# Fitting a minibinder to a Mycetocola DUF2017 family protein

This site on a DUF2017 family protein from Mycetocola sets leucines, valines and aromatic rings among acidic side chains on a largely helical surface. A binder has to cover the nonpolar parts while leaving the neighboring charges either water or a partner. Every structure and binding outcome here is a computational prediction, not a measurement.

Target sequence: MSVSIGAVHLDQNGFTLLLEEHERAILSDLAVQLIEVLEDPTDPVSERLYPDAYPEDAEASAEFRRLTRGDLDDARIHGARLLADTIPADPAPALSRADAETVMRALGDLRQVLAERLSITTQTPEADPEEPLTGLYDWLGYIQESLVLALVRGDEESGRLAKS

Starting 78-residue minibinder: MSSSERKRLFSIDTIIEMAASMLESLKGLDVEDFPRNPGSKYFMKFLRSLYKYLEDNPDDEESREIYEELKEVLERFE

At the start, binder loop residue Phe10 lies among target Leu30, Leu34, Val37, Leu110, Val113 and Leu114. The binder's second helix crosses target His22 and Ile26, and its third follows the target from Pro132 to Tyr142. Each design mutates the running best and is compared with it.

## 1. Leu9→Pro and Ser49→Ala

What this pair does is boost predicted binding. In the binder's loop, Pro9 keeps the backbone hydrogen bond to target Arg117 but leaves Glu36. On the third helix, Ala49 loses serine's hydrogen bond to the target Pro129 backbone while staying against Pro132. Proline may help by stiffening the loop, though neither mutation is tested alone. Both carry forward.

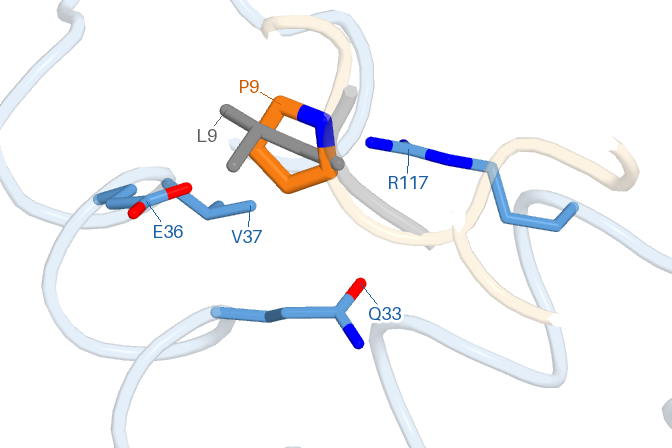
Leu9→Pro, with the old side chain gray, the new one orange, and target Gln33, Glu36, Val37 and Arg117 blue. Here and below, any dashes link polar atoms that lie close in one sampled model; only those that persist from model to model count as bonds in the text.

## 2. Pro9→Phe, Ser25→His, Leu26→Arg and Pro35→Phe

Following these mutations, the binder is expected to bind less tightly. Phe9 adds contact with target Glu36, but on the second helix His25 finds no lasting partner and Arg26 only grazes target His22, where leucine rested. Loop residue Phe35 loses target Glu20. These losses plausibly outweigh the gain.

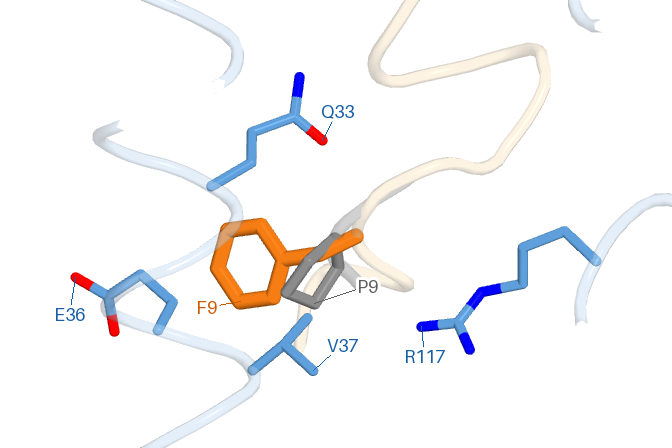
Pro9→Phe beside target Gln33, Glu36, Val37 and Arg117.

## 3. Ile12→Pro and Phe46→Met

In this variant, modelled recognition of the target is far poorer. Binder Ile12 and Phe46 reach target Pro132 from the second and third helices, and neither replacement does, although Met46 keeps target Gly135 and Leu136. Uncovering Pro132 is a likely cost, and the new proline may also disturb its helix.

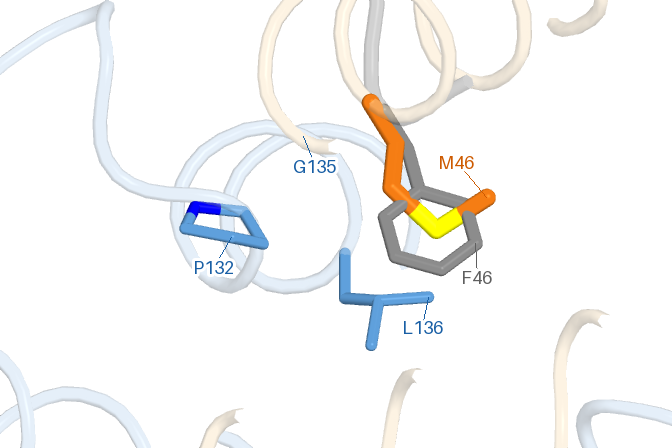
Phe46→Met beside target Pro132, Gly135 and Leu136.

## 4. Leu26→Glu and Lys45→Pro

With both mutations present, the binder's hold is predicted to loosen sharply. No reliable bound arrangement emerges, so only the old contacts offer clues: Leu26 rests on target His22, and Lys45 forms a salt bridge with target Asp138. Proline removes that positive charge and, lacking a backbone amide hydrogen, may break the third helix.

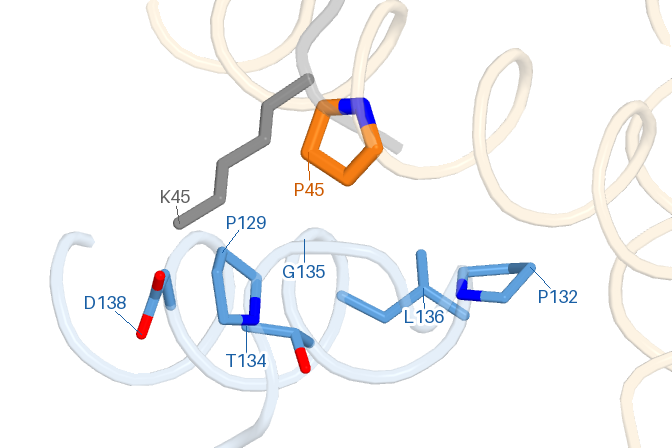
Lys45→Pro overlaid on the earlier pose, near target Pro132, Gly135 and Asp138.

## 5. Pro9→Thr and Lys52→Arg

These mutations make computed binding weaker. Thr9 adds a hydrogen bond to target Arg117 and trades target Gln33 for Glu36, while Arg52 on the third helix, like lysine, only brushes target Glu130. Binder Met22 also leaves target His22. The extra hydrogen bond may not repay a more flexible loop.

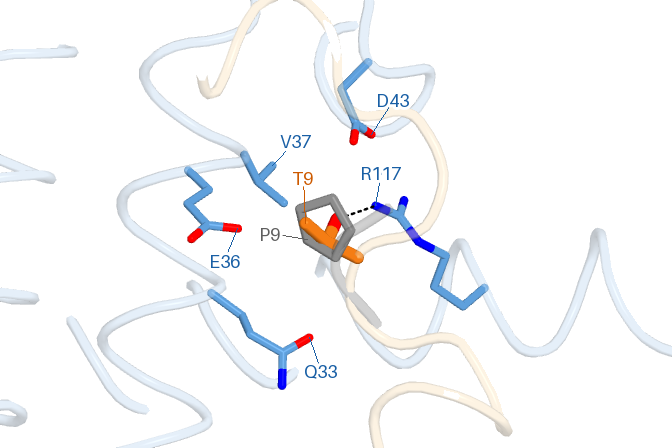
Pro9→Thr beside target Gln33, Glu36, Val37 and Arg117.

## 6. Gly28→Lys, Asn37→Gln, Tyr42→Phe and Phe43→Ile

The binding prediction for this set is a gain. Two previously idle binder positions engage: Lys28 on the second helix forms a salt bridge with target Glu21, and loop residue Gln37 meets target Glu20. On the third helix, Phe42 keeps tyrosine's contacts with target Asp138, Trp139 and Tyr142, suggesting the hydroxyl is dispensable, while Ile43 exchanges target His22 and Ile26 for Trp139. Reaching the acidic edge may help, but the credit cannot be divided. All four carry forward.

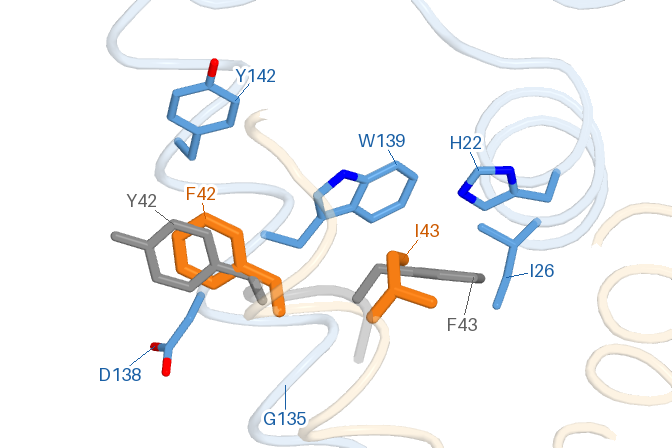
Tyr42→Phe and Phe43→Ile beside target His22, Ile26, Asp138, Trp139 and Tyr142.

## 7. Phe10→Gln and Met18→Glu

What these mutations do is greatly reduce predicted binding, leaving the binder without a dependable placement. Phe10 ordinarily fills the target's leucine and valine cluster, and Met18 on the second helix covers target Ile26, Asp29 and Leu30. Polar replacements probably suit these oily surfaces poorly, and glutamate may also repel target Asp29.

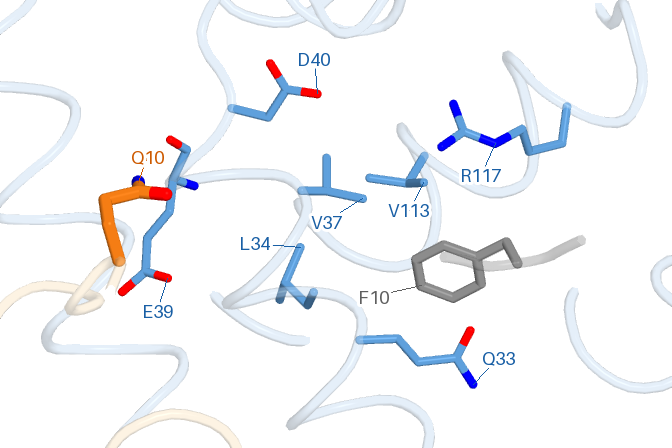
Phe10→Gln overlaid on the earlier pose, near target Gln33, Leu34, Val37 and Val113.

## 8. Phe10→Leu, Met18→Ile, Lys45→Met and Tyr53→Phe

After these changes, the binder is expected to bind far less tightly, and its position is uncertain. Leu10 and Ile18 remain nonpolar, so shape may matter as well as greasiness. However, Met45 also forfeits the charge that pairs with target Asp138, which clouds that reading. Binder Tyr53 has only a glancing contact with target Pro132 to lose.

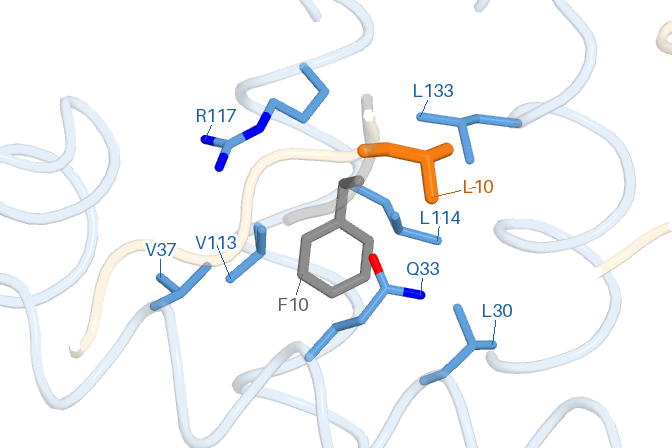
Phe10→Leu overlaid on the earlier pose, near target Leu30, Val37, Val113 and Leu114.

## 9. Ile15→Tyr, Met18→Ile, Met22→Leu and Lys45→Val

Predicted recognition is much poorer in this variant, with no trustworthy complex to inspect. The first three mutations reshape the face of the second helix that meets target Leu133, Leu30, Ile26 and His22. Tyrosine may crowd it, branched side chains may adapt less readily than methionine, and Val45 cannot form the salt bridge to target Asp138.

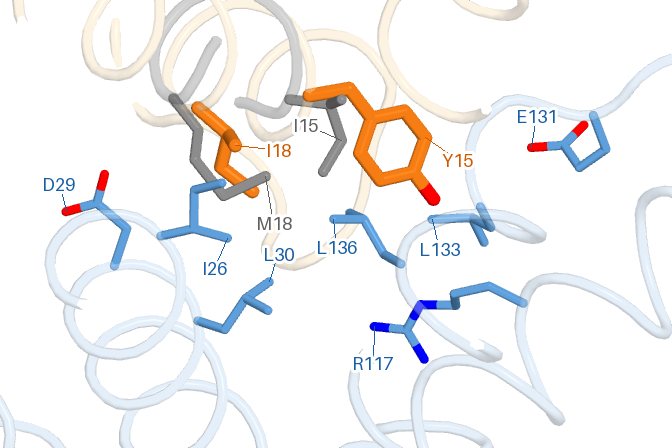
Met18→Ile and Ile15→Tyr with target Ile26, Asp29, Leu30, Leu133 and Leu136.

## 10. Ile15→Phe and Lys45→Asp

With this pair in place, the modelled hold loosens. The binder also sits differently: Phe15 leaves target Leu133 for His22, Glu23, Ile26 and Trp139, while Asp45 leaves target Gly135 and Asp138 to hydrogen-bond with Gln33. Added bulk or repulsion between the aspartates could drive the move.

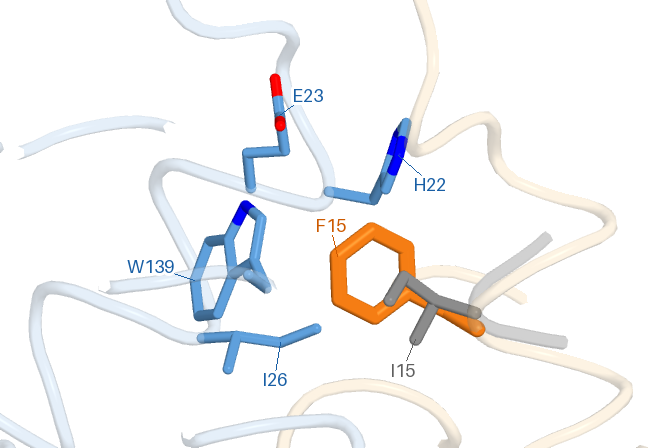
Ile15→Phe with the old binder overlaid on the new pose, beside target His22, Glu23, Ile26 and Trp139.

## 11. Leu26→Glu, Lys45→Ile, Ala49→Glu and Lys52→Phe

The computed verdict on these mutations is a large loss, and no bound geometry is convincing. The binder sheds two lysines, including the partner of target Asp138, and puts glutamates where nonpolar side chains met target His22 and Pro132. This shift toward negative charge probably suits the acidic site badly.

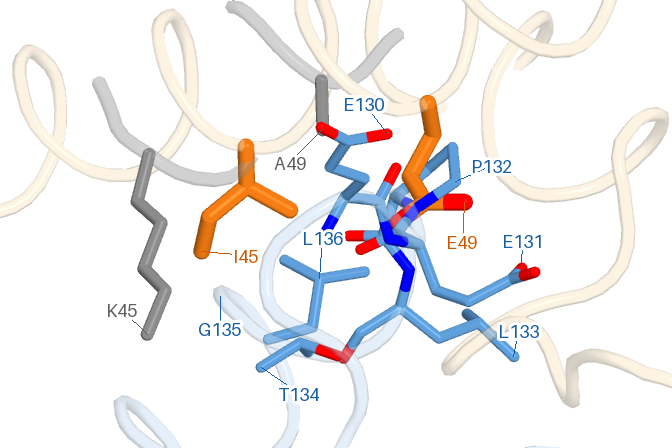
Lys45→Ile and Ala49→Glu overlaid on the earlier pose, near target Glu130, Glu131, Pro132 and Gly135.

## 12. Pro9→Leu and Phe46→Leu

The effect of this pair is to cut predicted binding steeply, leaving the placement unresolved. In the running best, Pro9 touches target Val37, and Phe46 spans target Ile26, Pro132, Gly135 and Leu136. The starting binder docks with Leu9, so suspicion falls more on the lost aromatic ring, though that is not isolated.

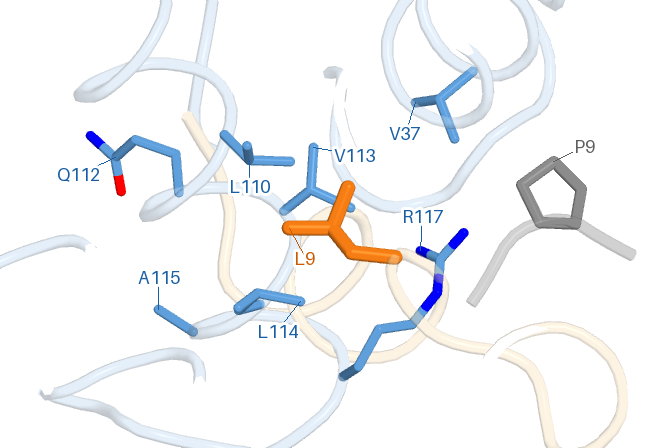
Pro9→Leu overlaid on the earlier pose, near target Val37, Val113 and Arg117.

## 13. Ile12→Leu and Gln37→Pro

Following these mutations, the binder is predicted to bind much less tightly. Leu12 still meets target Pro132, but Pro37 loses target Glu20, and nearby binder Phe34 comes off target His22. Proline may reshape this loop, although the contacts alone do not explain so large a drop.

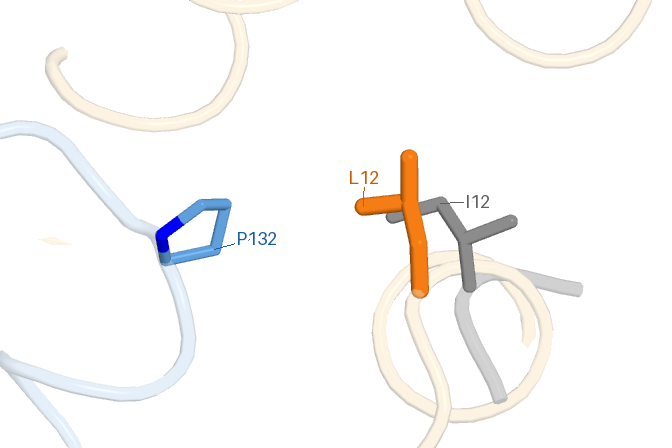
Ile12→Leu beside target Pro132.

## 14. Glu17→Arg and Met22→Gln

In this variant, computed recognition is better. Both positions lie on the binder's second helix. Gln22 rests on target Ala25 instead of His22 and Ile26, while binder Leu29 picks up target His22 as binder Ser25 leaves it. Arg17, like the glutamate it replaces, makes no persistent target contact, so any benefit from it may be longer-range attraction to the acidic surface. Both carry forward.

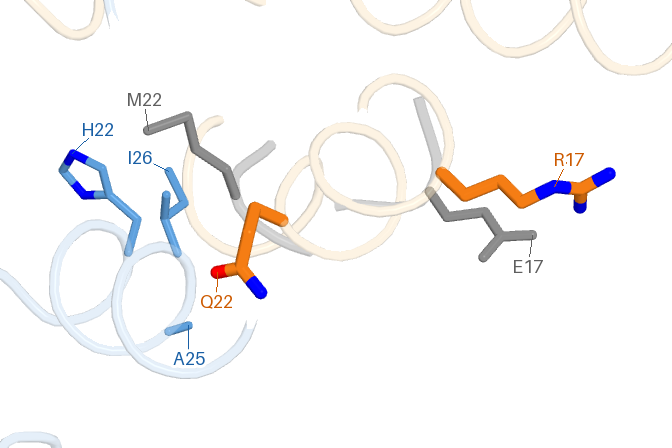
Met22→Gln and Glu17→Arg with target His22, Ala25 and Ile26.

## 15. Ser3→Glu and Pro38→Arg

With these mutations present, the binder's hold is expected to stay about the same. Position 3, on the first helix, remains off the interface. On the third, Arg38 keeps target Tyr142 and adds target Leu18 and a hydrogen bond to the Gly6 backbone. Losses elsewhere, including binder Gln37's hydrogen bond to target Glu20, may offset this. Neither mutation is kept.

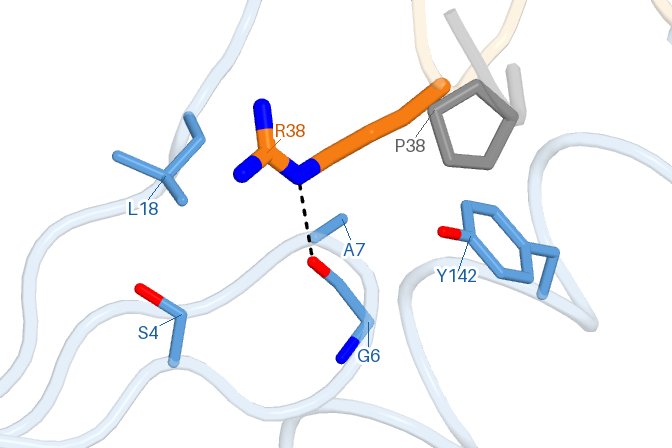
Pro38→Arg beside target Gly6, Leu18 and Tyr142.

## 16. Pro9→Phe, Thr14→Ser, Phe46→Met and Lys52→Glu

This set makes predicted binding far weaker, with no credible docking. It alters binder Pro9 and Thr14, which both lean on target Gln33, removes the ring over target Pro132, and puts an acid near target Glu130. Any of these could contribute, and the running best stands.

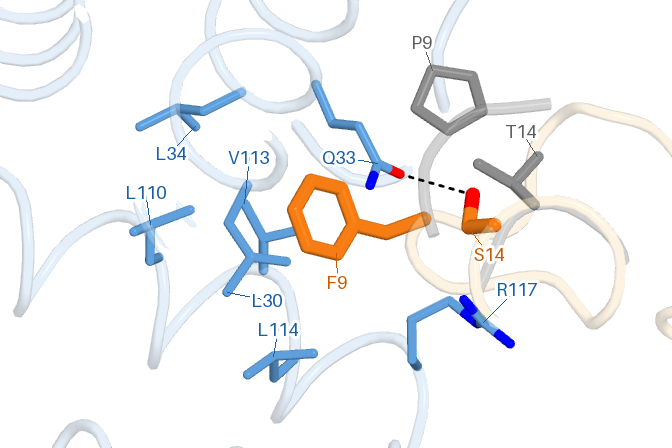
Pro9→Phe and Thr14→Ser with target Leu30, Gln33, Leu34 and Arg117.

## The overall best and what this target wants

Design 14 is the overall best, with a confidently modelled interface and far better predicted binding than the start. It carries Leu9→Pro, Glu17→Arg, Met22→Gln, Gly28→Lys, Asn37→Gln, Tyr42→Phe, Phe43→Ile and Ser49→Ala.

Final sequence: MSSSERKRPFSIDTIIRMAASQLESLKKLDVEDFPRQPGSKFIMKFLRALYKYLEDNPDDEESREIYEELKEVLERFE

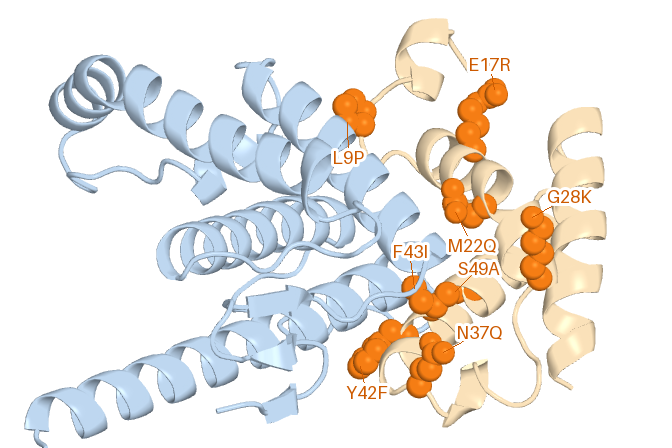
The final complex, with the target pale blue, the binder pale orange, and side chains that differ from the start as orange spheres.

Because mutations always come in groups, preferences at single positions are inferences. The predictions favor a closely fitted nonpolar center: binder Phe10 in the target's leucine and valine cluster, Ile15 on target Leu133, Met18 across target Ile26 and Leu30, and Ile12, Phe46 and a small Ala49 around target Pro132. An aromatic ring at binder position 42 and a nonpolar side chain at 43 cover target Trp139.

Around that center, they favor binder Pro9 beside target Arg117, Leu26 on target His22, a polar Gln37 at target Glu20, and a positive Lys45 opposite target Asp138. Added positive charge at binder positions 17 and 28 accompanies gains, though neither keeps a contact in the final complex. The predictions disfavor acids at binder positions 18, 26, 45 and 49, prolines at 12, 37 and 45, bulky rings at 15, and giving up the phenylalanine at 10 or 46.